Researcher: The target is an ABM domain-containing protein, with this sequence: MTVIVAGKVYVDPEKRDRYVEGHQVIVEKARAHPGCLDVVISADTLEPGRVNIFEYWESEEVLNAWRAISPRPTYSAEIRDGEVFKHRVSYSGPPFD

The starting binder is this nanobody: EVQLVESGGGLVKPGGSLRLSCAASGFTFSDYAMFWFRQAPGKEREFVSAINEEGNAVYADSVKGRFTISRDNAKNSLYLQMNSLRAEDTAVYYCVTMADEWDKLEQYWGQGTLVTVSS

Backbone model:
Amino acid sequence: MTVIVAGKVYVDPEKRDRYVEGHQVIVEKARAHPGCLDVVISADTLEPGRVNIFEYWESEEVLNAWRAISPRPTYSAEIRDGEVFKHRVSYSGPPFD
Amino acid sequence: EVQLVESGGGLVKPGGSLRLSCAASGFTFSDYAMFWFRQAPGKEREFVSAINEEGNAVYADSVKGRFTISRDNAKNSLYLQMNSLRAEDTAVYYCVTMADEWDKLEQYWGQGTLVTVSS
């Protein structure tokens, strides 16, 4: 069963872009990780302090393996607020059907 | 060029043990996490175990307590000690890594070694 981890976090708007940049190595390693389908950590286009998170994994077991062995980011900032959920996917299909 | 060559598979009775090996070359072995995956006939491949550069290990729930992953950075070798084997452990076992080639991380899979658990 595939899993999606998706949502948003808020940091100091003056630190947000550096925060996103500080995850570049993690995103590169995650995307190369066996069982990773995709990972995105990106700045929001509308809210200056918002970072959007999307992770897509072949199974919860590979996600847990990644979490146990992944490196720390090269830059971190205090997370002021956020809402991130794990979704266990029962079906995936074409976006226009 | 990155190469991963598994060995140590074979036929074993339920409750038995096997030790799988993976000889690695073509990259700086000590810098990268290493993985075991397996694929049973007619099933999707599944995660078995991983060990990072620092030696921290993680296991799939189905093998936890029975399998032990280890690495020997001096010999560029990855190991999987498999104890208390069950019929459901029958699969081709693959050594896997992600390593730099041409300044880009790529996945590399060995050819696999067959483990058959049968009376």

Modeller: Every structure and effect on binding here comes from a computer model's assessment of the interface, not from measurement.

Researcher: Numbering each chain sequentially, the first step is A33->G in the binder's CDR1. What happens?

Modeller: Computed binding goes down, so the starting design remains our template, the best design so far. Alanine only grazes target I69, and with glycine the binder has no reliable placement. Losing the methyl group may also loosen the loop.

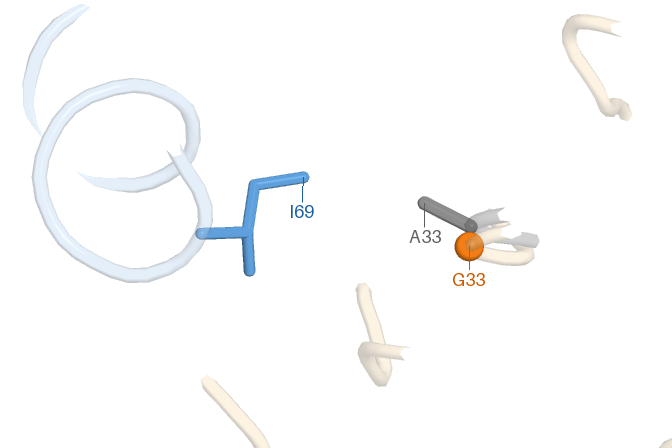
Binder A33->G beside target I69, with the old side chain in gray, the new one in orange and the target in blue. In every panel, a dashed line is a polar contact in that particular model; a bond that most other predictions lack is treated as absent in the text.

Researcher: What about A33->P?

Modeller: It ranks higher and becomes the template. Proline rests against target I69, which alanine hardly reaches. Its ring probably offers that helix residue more nonpolar surface, and may steady CDR1.

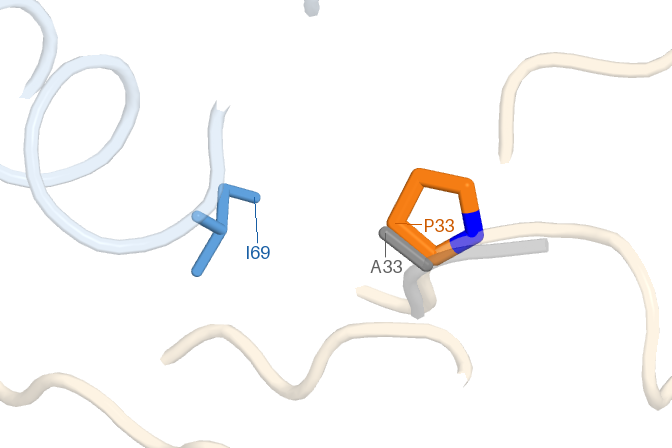
Binder A33->P with target I69.

Researcher: And E53->A, in CDR2?

Modeller: That ranks lower, so E53 stays. Neither glutamate nor alanine keeps a steady contact with the target, so the contacts don't explain the drop.

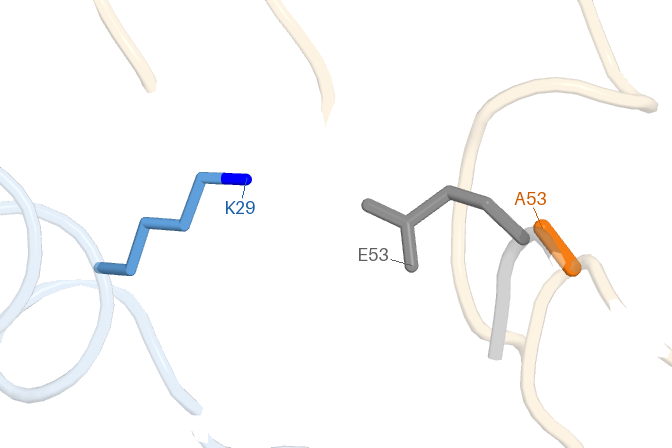
Binder E53->A with target K29.

Researcher: How does F35->P fare, in CDR1?

Modeller: Computed binding falls sharply, and the template keeps F35. Its aromatic ring lies against target H33 and P34 in a loop and I69 in a helix, bridging both parts of the site. With proline, the binder's position is uncertain. Proline probably cannot fill that space, and may distort the backbone too.

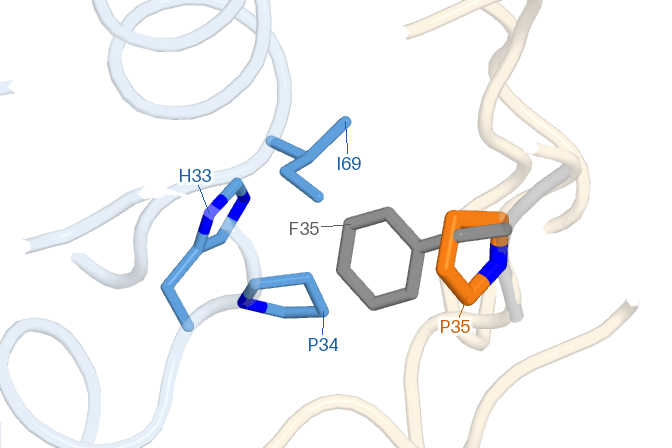
Binder F35->P, laid onto the template's pose, with target H33, P34 and I69.

Researcher: Suppose N52->L and V58->Y in CDR2 come together with L105->M in CDR3.

Modeller: The combination ranks far lower and is set aside. In the template, binder N52 meets target I69, V58 sits against target A65 and A68, and L105 covers target E28, K29 and A32. The variant has no dependable pose. Tyrosine could be too bulky against that helix face, but the three effects can't be separated.

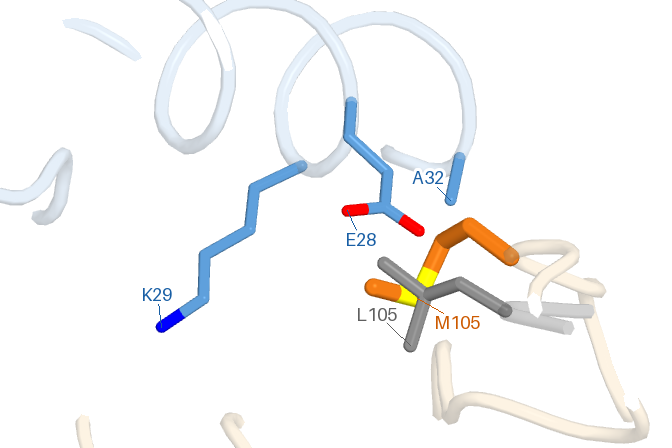
Binder L105->M, laid onto the template's pose, with target E28, K29 and A32.

Researcher: What does N52->D do alone?

Modeller: Computed binding is about the same, and N52 is retained. Aspartate leans on target I69 just as asparagine does. The two are similar in shape, which may matter more to this contact than charge.

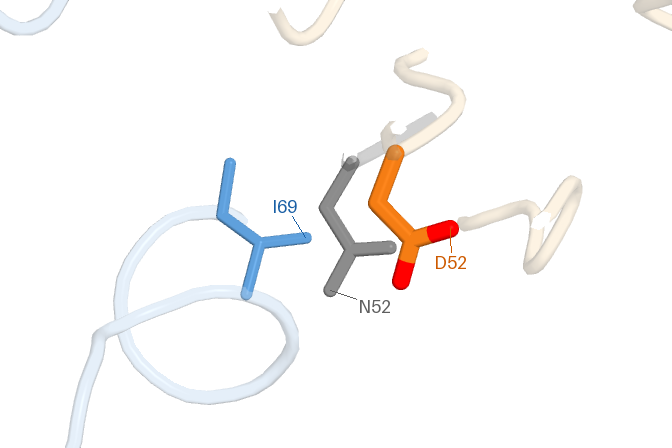
Binder N52->D next to target I69.

Researcher: In CDR3, what comes of Q107->L?

Modeller: A large drop in computed binding, which leaves the template as it is. Glutamine hydrogen-bonds to the backbone of target A32 and lies against target P34. Leucine's side chain cannot form that bond, and the binder is no longer placed with confidence. This suggests that the target backbone here needs a polar partner.

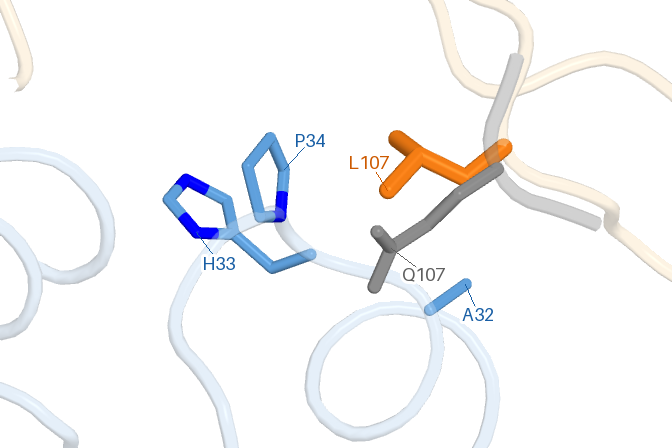
Binder Q107->L with target A32, H33 and P34.

Researcher: And Q107->N?

Modeller: Computed binding goes up, and N107 joins P33 in the template. Asparagine keeps both the bond to target A32's backbone and the contact with P34. Elsewhere, binder M98 gains a contact with target K29, while binder F47 loses one with target V62. The shorter amide may seat the binder a little differently.

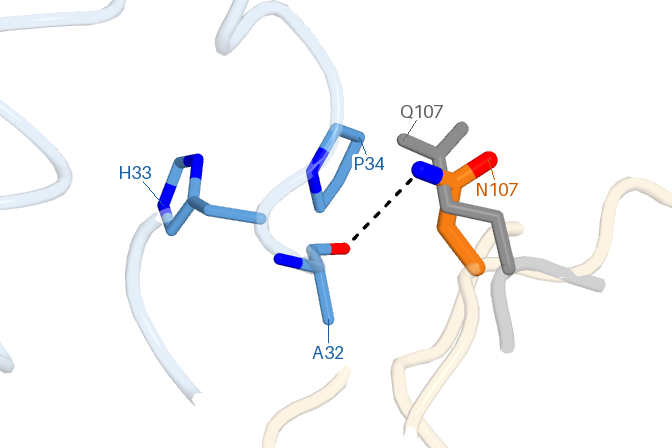
Binder Q107->N with target A32, H33 and P34.

Researcher: The next step changes each CDR, with F35->H, V58->T and M98->T. Where does it rank?

Modeller: Far below the template, so none is kept. All three replace nonpolar contact residues with more polar ones. In the template, F35 touches target H33, P34 and I69, V58 touches target A65 and A68, and M98 stretches across target K29, A32, H33 and P34. Lost packing is a plausible cause, though the variant's pose is too uncertain to show it.

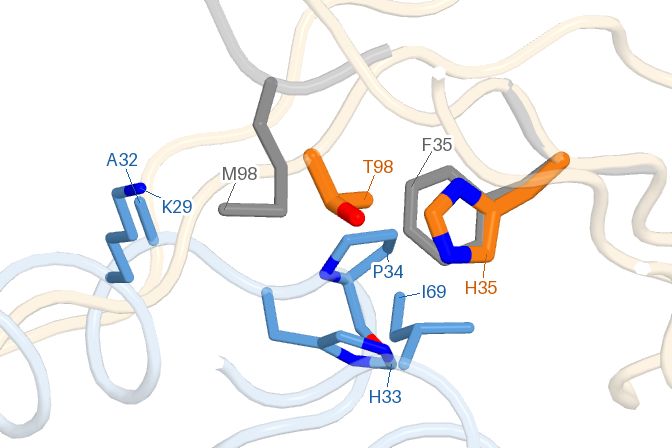
Binder M98->T and F35->H, laid onto the template's pose, with target K29, A32, H33, P34 and I69.

Researcher: What if F35->H comes instead with N52->S and, in CDR3, D103->K?

Modeller: This ranks lower, and the template stands. Histidine stays against target H33 and P34 and adds a hydrogen bond to H33, but loses phenylalanine's contact with I69. Binder S52 still meets target I69, and position 103 has no lasting contact either way. Binder F47 regains target V62, while M98 loses target K29. The new bond may not repay the lost packing, although no change is isolated. Since histidine at 35 allows a defined pose here, the threonines probably contribute to the previous step's larger fall.

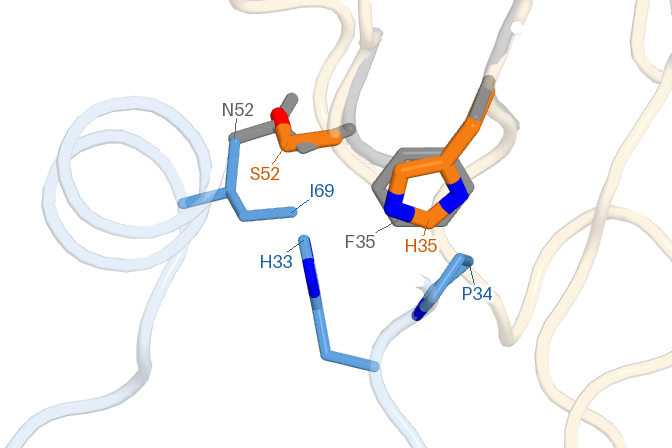
Binder F35->H and N52->S with target H33, P34 and I69.

Researcher: How about P33->V, F35->I and L105->F?

Modeller: Computed binding goes down steeply, and the changes are dropped. The template has P33 against target I69, F35 spanning target H33, P34 and I69, and L105 along target E28, K29 and A32. No trustworthy placement emerges for the variant. All the replacements are hydrophobic, so shape seems to matter in at least one of these positions.

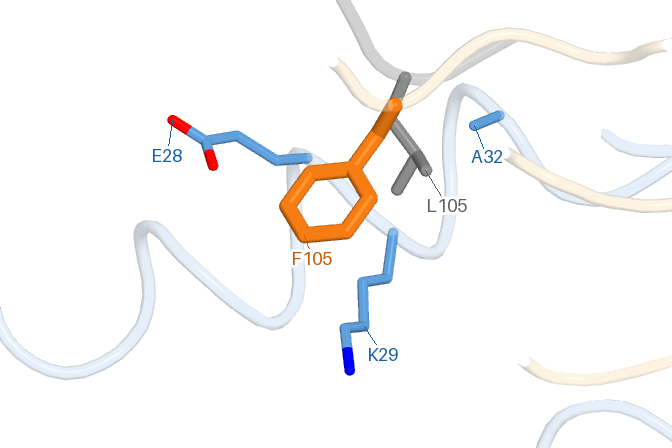
Binder L105->F with target E28, K29 and A32.

Researcher: Within CDR3, what do V96->I, E106->S and N107->Y give?

Modeller: A much lower rank, so the template carries on. Before the changes, binder V96 and N107 both touch target P34, N107 bonds to target A32's backbone, and E106 just brushes A32. Afterwards the pose is unresolved. Larger side chains at 96 and 107 might crowd the target loop, but neither is tested alone.

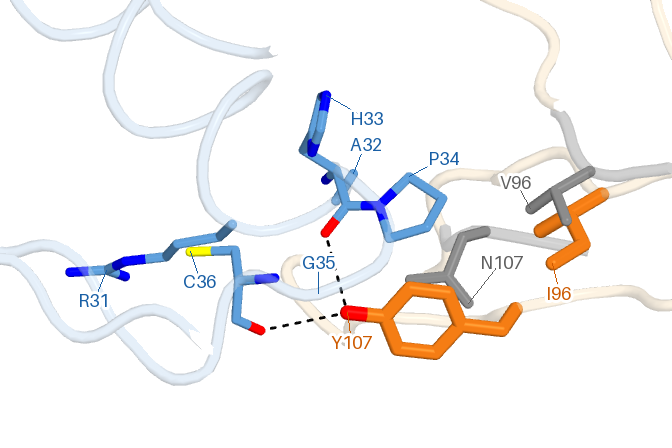
Binder N107->Y and V96->I with target R31 through C36.

Researcher: And F35->L with E106->L and N107->Q?

Modeller: That set ranks far lower and is discarded, with no clear pose to read contacts from. Glutamine at 107 ranks below asparagine, yet it bonds to target A32 in earlier templates, so it seems unlikely to explain everything. Losing the F35 ring against target H33, P34 and I69 may add to the cost, as may replacing E106, which only skims target A32.

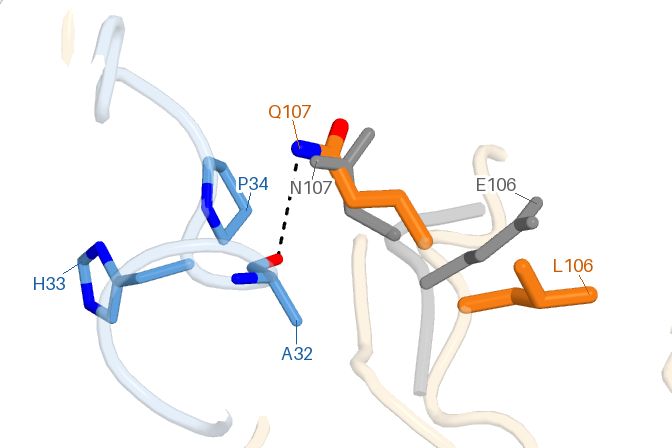
Binder N107->Q and E106->L with target A32, H33 and P34.

Researcher: What follows from P33->Y, M98->H and N107->V?

Modeller: Computed binding drops a long way, and the template is unchanged. Aromatic rings replace the compact proline beside target I69 and the flexible methionine along target K29, A32, H33 and P34. Valine removes the amide that bonds to target A32. Any of these could hurt, and the prediction settles on no convincing arrangement.

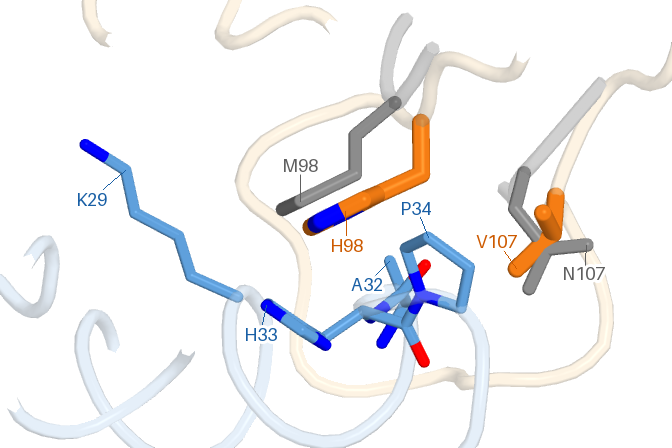
Binder M98->H and N107->V, laid onto the template's pose, with target K29, A32, H33 and P34.

Researcher: Take N56->K in CDR2, with W102->D and N107->R in CDR3. How does that compare?

Modeller: It ranks higher, and all three enter the template. Where asparagine bonds to the backbone of target A32, arginine reaches the backbones of R31, A32, H33 and C36 while lying against A32 and P34. A target helix gives way to a loop here, and such places often expose carbonyl oxygens that suit arginine's broad, positive tip.

Binder K56 also touches target A68 and bonds to its backbone, whereas N56 has no stable contact. Position 102 has none before or after. Binder F47 picks up target V62, and M98 lets go of target K29. Both R107 and K56 could contribute, but this step cannot divide the credit.

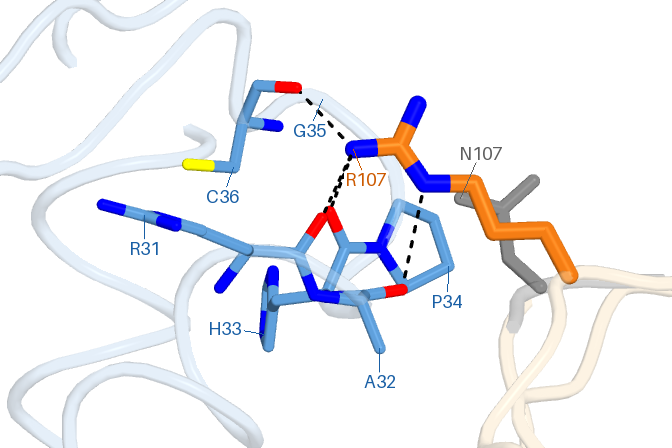
Binder N107->R with target R31 through C36.

Researcher: What does R107->K do by itself?

Modeller: Computed binding goes down, so R107 stays. Lysine keeps the positive charge and the contacts with target A32 and P34, but of the backbone bonds only that to target C36 remains. Charge alone therefore seems insufficient: arginine's flat guanidinium group can donate hydrogen bonds over a wider span than lysine's amine.

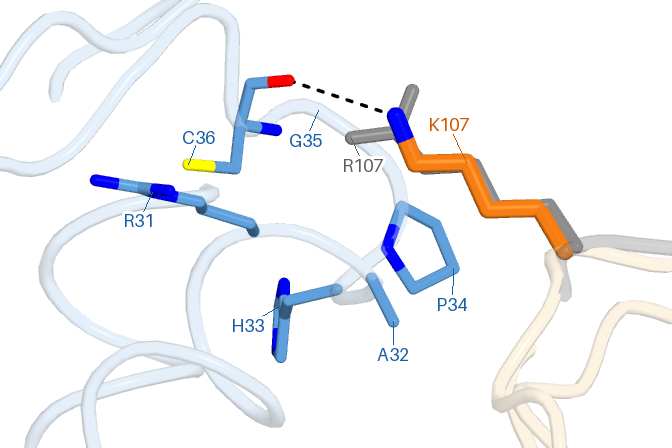
Binder R107->K with target R31 through C36.

Researcher: And F35->M, L105->F and R107->T together?

Modeller: They rank far lower and are not adopted. Methionine keeps target H33 and P34 but misses I69, and phenylalanine at 105 keeps target K29 but misses A32. Threonine touches target P34 and bonds to A32's backbone, without arginine's other bonds. Binder K56 also loses its bond to target A68. Contacts gained between binder P33 and target I69, and binder W109 and target P34, apparently fail to compensate.

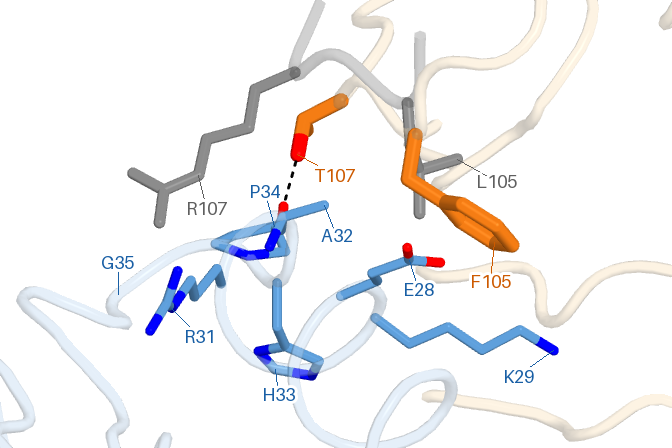
Binder R107->T and L105->F with target E28, K29 and R31 through G35.

Researcher: Which design ranks highest overall?

Modeller: The one carrying A33->P, N56->K, W102->D and Q107->R relative to the start: EVQLVESGGGLVKPGGSLRLSCAASGFTFSDYPMFWFRQAPGKEREFVSAINEEGKAVYADSVKGRFTISRDNAKNSLYLQMNSLRAEDTAVYYCVTMADEDDKLERYWGQGTLVTVSS

Its computed binding is far above the starting design's, and its interface is predicted with moderate confidence.

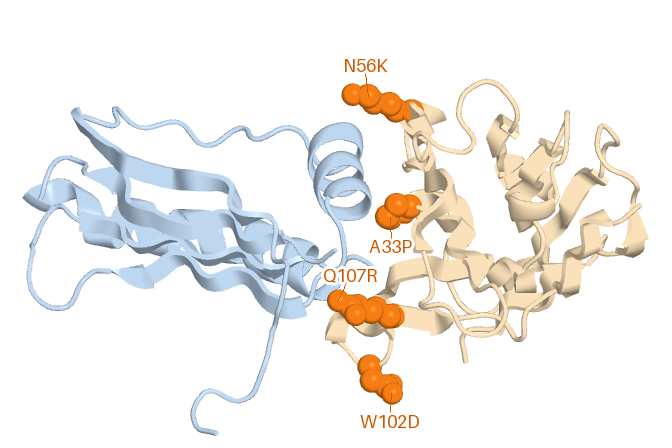
The whole final complex, with the target in pale blue, the binder in pale orange and the side chains that differ from the start as orange spheres.

Researcher: So what does this target want from a binder?

Modeller: The predictions favor hydrogen-bond donors facing the target backbone from R31 to C36, surrounded by well-fitted nonpolar side chains. At binder position 107, arginine outranks lysine, asparagine outranks glutamine, and leucine does badly. At 35 they favor phenylalanine, linking target H33 and P34 to I69. Every variant replacing it ranks lower, though only proline is tested alone. At binder position 33, proline is preferred to alanine or glycine, although its contact with target I69 does not persist in the final design.

The top design also sets V96, M98 and L105 against the target's K29 to P34 stretch, and N52, K56 and V58 along the helix bearing A65, A68 and I69. Position 52 accepts aspartate, while the evidence for the others comes from combined changes. In the binder's framework, F37 and F47 meet target V62 and R45 forms a salt bridge with target E58, but none of these is varied.

The predictions argue against removing the hydrogen-bonding group at 107, giving up the phenyl ring at 35, or assuming that one hydrophobic side chain can stand in for another.